# Mutating an antibody Fv against a SecDF P1 head subdomain

This site mixes nonpolar side chains on β-strands with loops carrying both acidic and basic groups. An antibody must cover the former without burying charges it cannot pair. The target was the SecDF P1 head subdomain domain-containing protein of Azorhizobium oxalatiphilum, possibly a single domain of it. All structures and binding outcomes here were computed, not measured.

Target: MILPGLLCALTLMTAPARADTVSLAAAKAVALKDPYSGRPAVTVQLTAESRHDLAALTQAHVGGQVEVRVRGRVLVTLAVRDPITSGTFSVAGLSPEEAETLAAELGAGALIEVKTLPPGH

Starting Fv: VH: QVQLVQSGAEVKKPGASVKLSCKASGYTFDDDIIHWVRQAPGQSLEWLGWIDLEDDDTQYSQKFQDRVTITRDTSARTSYMELSSLRSGDTAVYFCARDDYFTPGPALAYWGKGTLVTVSS VL: DIQMTQSPDSLAVSLGERATINCKSSQSLYNEKIELNYLAWYQQKPGQPPKVLIYWGSLRASGVPDRFSASGSGTDFTLTISSLQAADVAVYYCHQAFSKRPTFGQGTKVEIK

Computed backbone of the complex, before any changes:
């Protein structure tokens, strides 16, 4: 992995505009209902490595937004206020069937893609 | 940024009612539950109830259920809390608060500044 | 409703020393499916609303210094400040979200000795 800027004097072909993306593995994903309202949610606990990757990504992008996807489907877009270091989060706004499907997909090894977006005003 | 903006301080006589407001702004998520929590001077936090801003679902503290009514105006993204039959023991700061569904969810991550209600003769 | 009982009600600790706060719930807050407890810890300084320190009984919130740690499961929970600083003078609350009627402990006031 050579720095793009070093050698690209000979190969400068396109403007760089790519958002950063990381792939995260769940150690556990469980469909349950929110204790407060009884609404379906999926509680996700990341592997230790993925927790570190998410923390690093969000640390670098405080003030921006991240888009969270599983199998190409956007689950949520969030503003990053602080680095996300816990490695545990919940996905709400799902039907009971969607929550069971998402938990099963993550349990079967589907990756959670997190894509950064530029800071908004 | 997420903000919960609360109405101004109130001074009331025993036997009166008070209606407080809490306006949610600065975020794009619509499925929010607003909690109401009070704190008398030098005393513990007391949970009063919650309301779902989208479907008017509510839950009340058993202690307060016969005197507290929590309502909403969804178009204004505002919750109201009305406490009736006021007595001197109801002198407190009244907070509104909400969950953060991304970082693990079941904690009150955002709080208003609070509204002081003073009940005196 | 689930009752939350903290101990002590207040404590005074010398700067740099360990502060330990206990919280007991009247029933288990543990969910076996997710292997997590529905318990949070909050810090409240005078004239301010509470601030979340700990989620799920053990996970530090973003931006919380690592001198704060928490442990426990089921009905018994502990918040520890490993080396008390002046900025840590506050009231600390435990809070359960296991039921649809969440409740707080009565609070523990931490002061410098």
């Amino acid at each position: 992995m050579i720095l793009p800027g070093l050698l690209c004097a000979l190969t400068l072909m396109t403007a760089p505009a790519r958002a950063d993306t990381v792939s995260l593995a769940a150690a556990k994903a469980v469909a349950l209902k929110d204790p407060y309202s009884g609404r379906p949610a999926v509680t996700v606990q990341l592997t230790a490595e993925s927790r570190h990757d998410l923390a690093a990504l969000t640390q670098a992008h405080v003030g921006g937004q991240v888009e969270v996807r599983v199998r190409g489907r956007v689950l949520v877009t969030l503003a990053v206020r602080d680095p996300i270091t816990s490695g545990t989060f919940s996905v709400a706004g799902l039907s009971p069937e969607e929550a069971e499907t998402l938990a099963a997909e993550l349990g079967a090894g589907a990756l959670i893609e997190v894509k950064t977006l530029p800071p908004g005003h | 940024q997420v903000q919960l903006v609360q109405s101004g301080a109130e001074v009331k006589k025993p036997g009166a009612s008070v209606k407080l407001s809490c306006k949610a702004s600065g975020y794009t998520f619509d499925d929010d539950i607003i909690h109401w929590v009070r704190q008398a001077p030098g005393q513990s936090l007391e949970w009063l109830g919650w309301i779902d801003l989208e479907d008017d679902d509510t839950q009340y503290s058993q202690k307060f259920q016969d005197r507290v009514t929590i309502t909403r105006d969804t178009s204004a993204r505002t919750s109201y809390m009305e406490l009736s039959s006021l007595r001197s023991g109801d002198t407190a700061v009244y907070f509104c608060a909400r969950d953060d569904y991304f970082t693990p969810g079941p904690a009150l991550a955002y709080w208003g500044k609070g509204t002081l209600v003073t009940v005196s003769s | 409703d689930i009752q939350m009982t903290q101990s002590p009600d207040s404590l005074a600790v010398s700067l740099g020393e360990r502060a330990t706060i206990n919280c007991k719930s009247s029933q288990s807050l543990y969910n076996e499916k997710i292997e997590l407890n529905y318990l949070a810890w909050y810090q409240q300084k005078p004239g301010q609303p509470p601030k979340v320190l700990i989620y799920w009984g053990s996970l530090r919130a973003s931006g919380v210094p690592d001198r704060f740690s928490a442990s426990g499961s089921g009905t018994d929970f502990t918040l520890t400040i490993s080396s008390l600083q002046a900025a840590d003078v506050a009231v600390y609350y435990c809070h359960q979200a296991f039921s649809k009627r969440p409740t707080f402990g009565q609070g523990t006031k931490v002061e410098i000795k």

Positions run sequentially along each chain, without an antibody numbering scheme. Each candidate was built on, and compared with, the best design so far, called the reference.

## VL N to Y at position 31 and K to R at position 100

This candidate was a keeper, predicted to bind better, and became the reference. In CDR-L3, R100 rested against target Y36, where lysine had only brushed P35 and Y36. VL Y31 stayed as marginal at target L32 as the asparagine, and VH D31 gained contact with target R39. Arginine's broad guanidinium may have suited the aromatic loop, but neither mutation was tested alone.

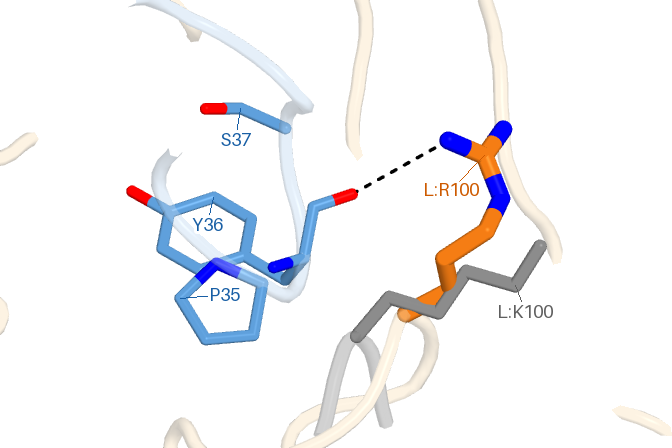
VL K to R at position 100 near target P35, Y36 and S37, with the old side chain gray, the new one orange and target residues blue. The close-ups each come from a single predicted structure, whose polar contacts are dashed; only those that persist from model to model count as bonds in the text.

## VL L to Y at position 59

This candidate seemed, in the prediction, to bind less strongly than the reference. The CDR-L2 leucine had sat against target T88, whereas tyrosine only grazed S86 and T88. VH F102 also lost target V91. The long, rigid ring probably fitted this spot less well.

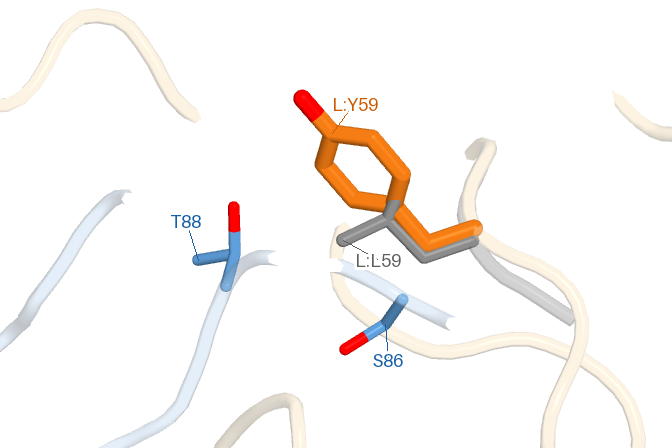
VL L to Y at position 59, beside target S86 and T88.

## VL I to D at position 34 and Y to M at position 38

Frankly, this pair looked like a large step backward in predicted binding. In CDR-L1, I34 had covered target V30, L32 and T43, with a backbone hydrogen bond to Q45, while VL Y38 lay against target P35. The candidate could not be placed reliably, so its contacts were unknown. A carboxylate on a largely nonpolar patch would be costly, though losing the ring could also have mattered.

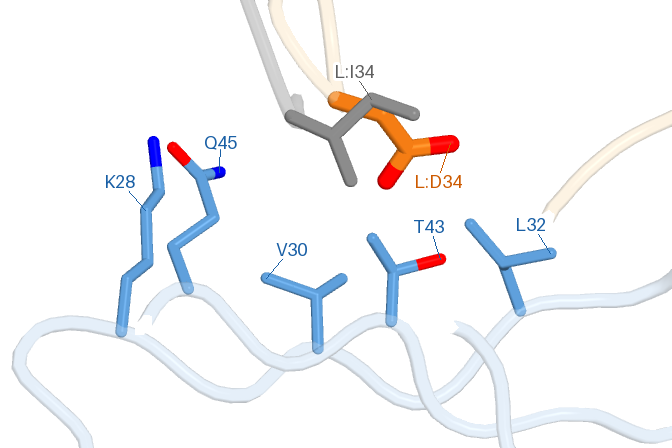
VL I to D at position 34, laid onto the earlier design's pose, with target K28, V30, L32, T43 and Q45.

## VH F to I at position 102

The model suggested that this candidate probably bound as strongly as the reference, which was retained. In CDR-H3, isoleucine kept phenylalanine's contacts with target V76, F89 and V91 but missed L78, and VH F29 lost target V76. This hydrophobic patch apparently did not require an aromatic ring.

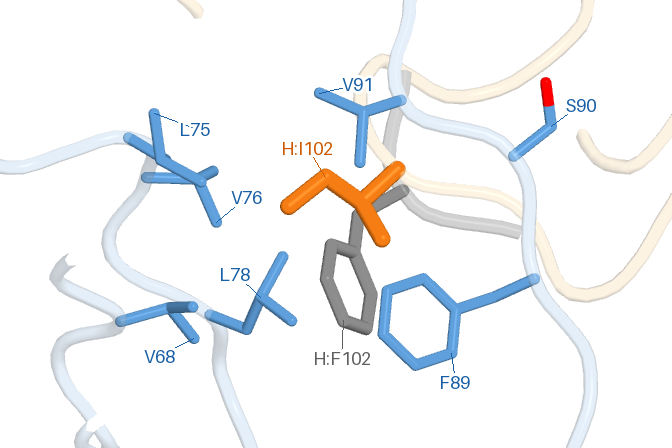
VH F to I at position 102, among target V68, V76, L78, F89 and V91.

## VH D to R at position 99

When this mutation was modeled, the complex was destabilized. The CDR-H3 aspartate's hydrogen bond to target Y36 gave way to a salt bridge from arginine to target D34. VH P104 gained target T88, but VH D31 lost its salt bridge to target R39, and VH Y101 its backbone hydrogen bond to target A92. The new ion pair apparently did not repay the disruption.

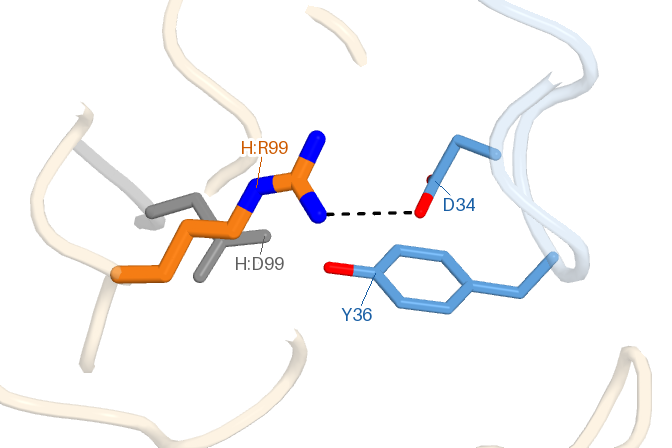
VH D to R at position 99, near target D34 and Y36.

## VH T to V at position 103 and VL P to T at position 102

The prediction for this pair was no gain, no loss, and neither mutation was kept. VH T103 had shared a backbone hydrogen bond with target S90, whereas valine only skimmed F89 and S90. VL T102 met target Y36 as proline had. VH F29 and D31 lost their respective contacts with target V76 and R39, at no evident net cost.

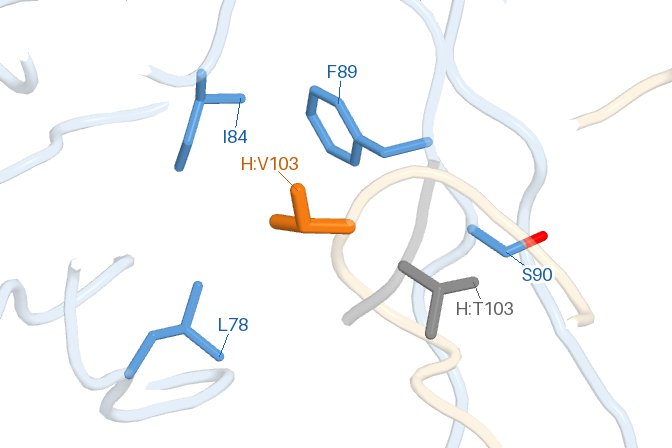
VH T to V at position 103, near target L78, I84, F89 and S90.

## VH T to S at position 103 and VL K to E at position 33

This candidate appeared to bind more strongly in the model and became the reference. VH S103 preserved the backbone hydrogen bond with target S90. VL E33, like lysine, touched target V30 and hydrogen-bonded through its backbone to K28. VH P104 gained target S86, while VL S62 lost target D82. These small changes did not explain the gain or show which mutation produced it.

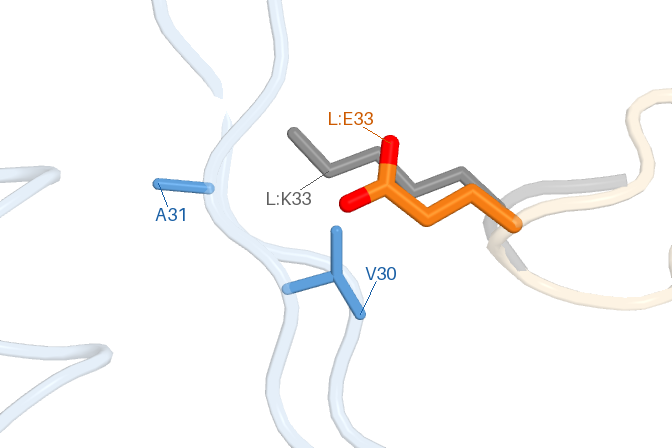
VL K to E at position 33, beside target V30 and A31.

## VH P to K at position 104

This mutation looked like a real improvement in predicted binding and was carried forward. The CDR-H3 proline had leaned on target S86, whereas lysine formed a salt bridge with target D82. The pose shifted: VH Y101 exchanged its backbone hydrogen bond to target A92 for a hydrogen bond to D34, VH E54 replaced VH I33 against target R39, and VH W50 left target Y36.

VH D100 also came close to target D82, a like-charge pairing that the lysine may have offset. Removing proline could have freed the backbone too, so charge was not necessarily the whole explanation.

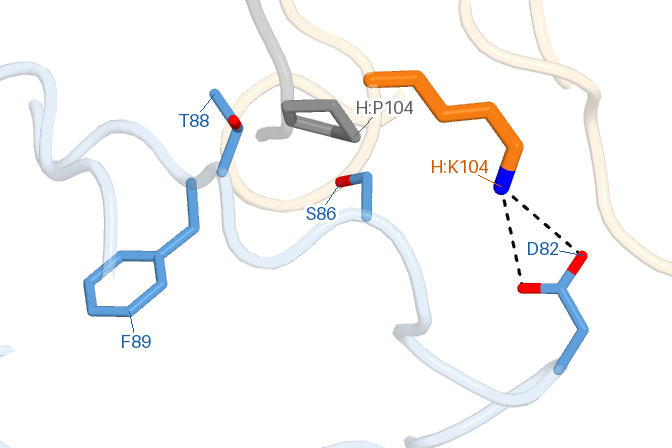
VH P to K at position 104, with target D82, S86, T88 and F89.

## VH Y to G at position 101 and VL S to H at position 62

According to the model, this pair probably bound less strongly. VH Y101 had hydrogen-bonded to target D34 and nestled among D34, Y36, A41, S90 and A92, while glycine scarcely reached S90. VL H62 added target P83 to serine's contact with D82. Among other shifts, VH H35 lost its hydrogen bond to target Y36. The missing tyrosine was the likelier cause, though it was not tested alone.

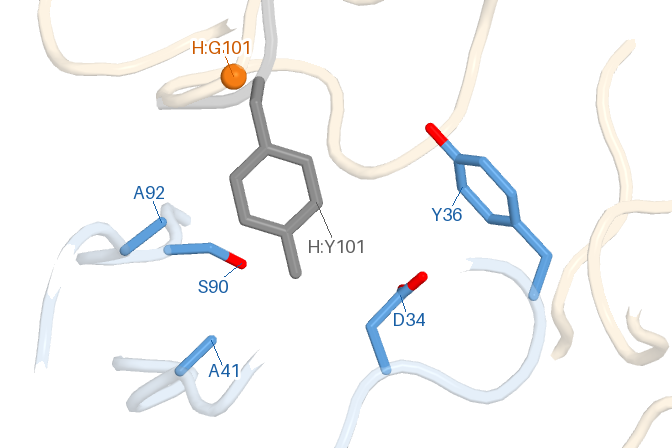
VH Y to G at position 101, amid target D34, Y36, A41, S90 and A92.

## VH S to Y at position 103 and A to Q at position 109

When these mutations were modeled, the complex was strongly destabilized. VH S103 had made slight contact with target I84 and T88, whereas tyrosine pressed against L78 and I84. VH Q109 brushed target D82, as alanine had brushed R81. Neighboring VH F102 lost target I84 and gained V91, so the two rings may have competed for space. The glutamine's share remained unknown.

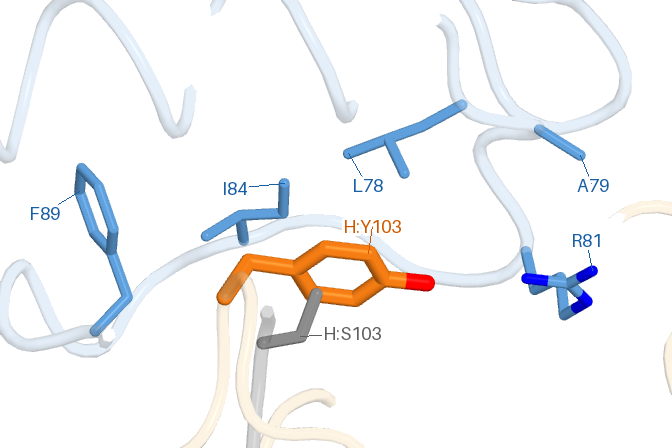
VH S to Y at position 103, near target L78, A79, R81, I84 and F89.

## VL E to K at position 33

Restoring lysine brought no predicted gain or loss, so glutamate stayed. E33 had a backbone hydrogen bond to target K28, while K33 lay against target V30 and hydrogen-bonded to the backbone of A31. Charge here seemed to matter little, at least with VH K104 present.

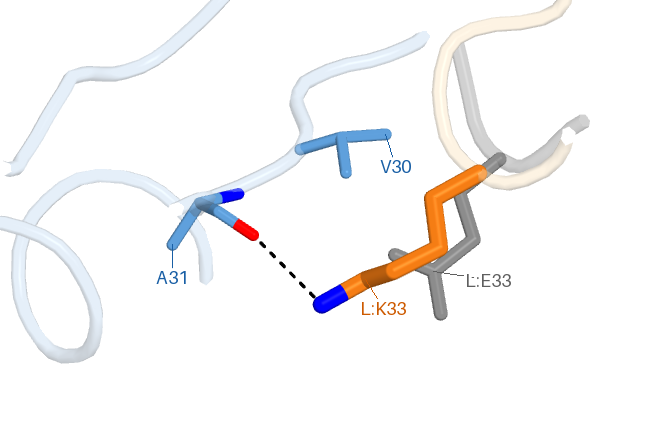
VL E to K at position 33, beside target V30 and A31.

## VH Y to N at position 27

This candidate seemed, by prediction, to bind about as strongly as the reference and was not adopted. The CDR-H1 tyrosine had covered target A79, while asparagine only skirted Q65 and A79. VL R100 lost target S37, but VH W50 regained target Y36 and VH D100 formed a salt bridge with target R81, perhaps compensating.

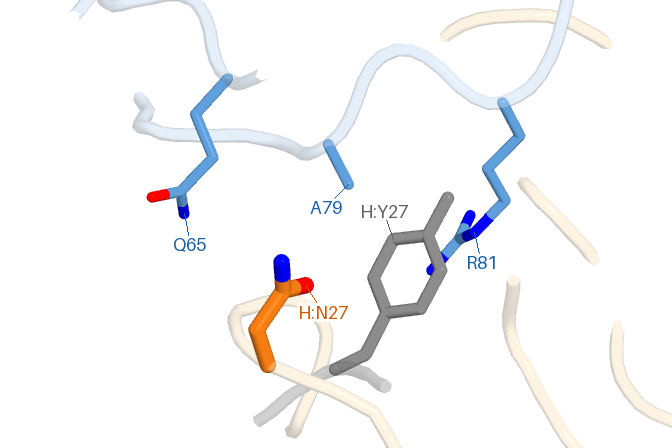
VH Y to N at position 27, near target Q65, A79 and R81.

## VH I to Y at position 33 and P to I at position 106

In the model, this pair looked like a major step backward. VH I33 had touched target Y36 and S37; tyrosine kept Y36 and hydrogen-bonded to S37. VH P106 had also rested on target Y36, but isoleucine found no lasting contact. VH D99 lost its hydrogen bond to that residue, although VH D55 gained a salt bridge with target R39. Replacing proline may have unsettled CDR-H3, but the tyrosine could not be excluded.

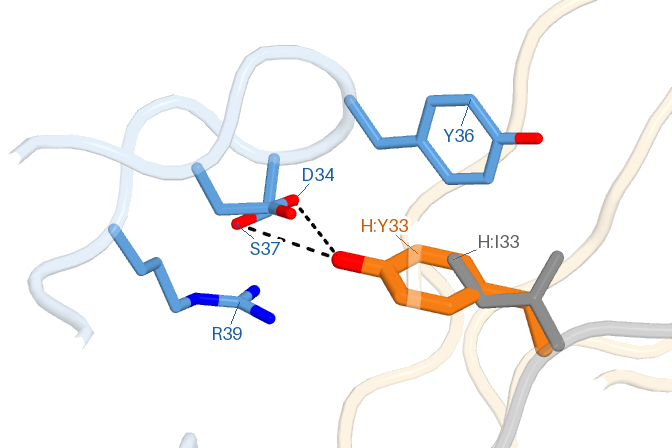
VH I to Y at position 33, with target D34, Y36, S37 and R39.

## VH I to F at position 33 and E to D at position 54

Going by the prediction, this candidate probably bound as strongly as the reference, which stayed. VH F33 kept isoleucine's contacts with target Y36 and S37, suggesting that a ring could fit. In CDR-H2, the shorter D54 lost glutamate's contact with target R39. New salt bridges, from VH D55 to target R39 and VH D100 to target R81, may have balanced this.

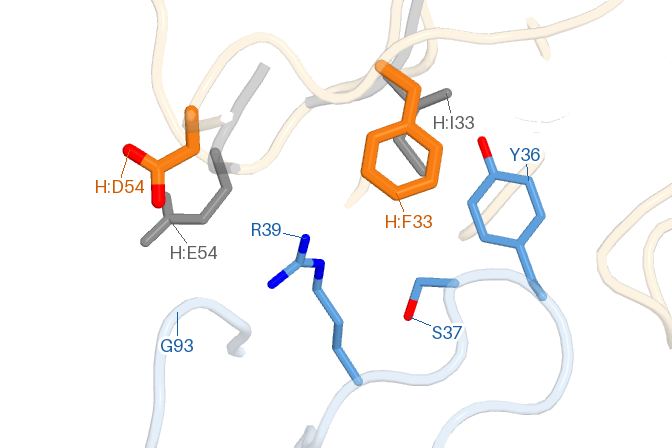
VH I to F at position 33 and E to D at position 54, with target Y36, S37, R39 and G93.

## The resulting design

The best design carried VL N to Y at position 31, K to E at 33 and K to R at 100, plus VH T to S at 103 and P to K at 104. It was predicted to bind far better than the starting Fv, with a confidently modeled interface.

Final Fv: VH: QVQLVQSGAEVKKPGASVKLSCKASGYTFDDDIIHWVRQAPGQSLEWLGWIDLEDDDTQYSQKFQDRVTITRDTSARTSYMELSSLRSGDTAVYFCARDDYFSKGPALAYWGKGTLVTVSS VL: DIQMTQSPDSLAVSLGERATINCKSSQSLYYEEIELNYLAWYQQKPGQPPKVLIYWGSLRASGVPDRFSASGSGTDFTLTISSLQAADVAVYYCHQAFSRRPTFGQGTKVEIK

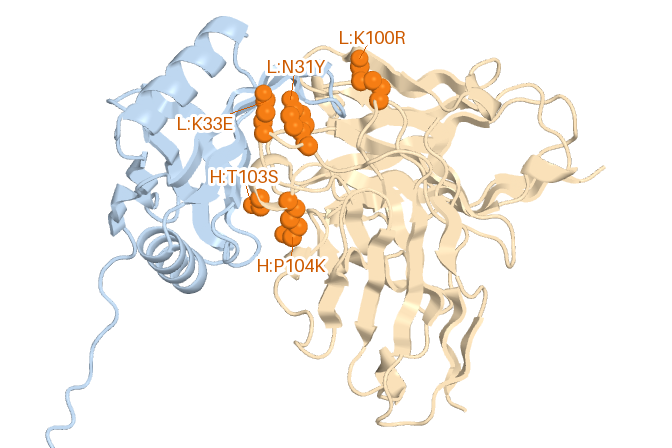
The whole final complex, with the target pale blue, the binder pale orange and side chains differing from the start as orange spheres.

## What this target wants from a binder

The predictions favored close enclosure of the target loop from D34 to R39, especially Y36. This involved VH H35 and D99 as hydrogen-bond partners, tyrosine at VH 101, proline at VH 106, arginine at VL 100 and tyrosine at VL 38. Several of these preferences rested on paired mutations and remained tentative.

The target's strands appeared to suit hydrophobic side chains: phenylalanine or isoleucine at VH 102 near target V76 and F89, and isoleucine at VL 34 over target V30 and L32. Lysine at VH 104, facing target D82, gave the only gain traced to a single mutation. VH D52 and VL E35 paired with target R39 and K28, respectively, but were never varied. VH 27 and VL 33 were tolerant.

The predictions disfavored arginine at VH 99 and tyrosine at VL 59. Less certainly, they argued against an acid at VL 34, bulk at VH 103, and removing VH Y101 or P106. A new salt bridge or extra contact was no guarantee of better predicted binding when the surrounding contacts were disturbed.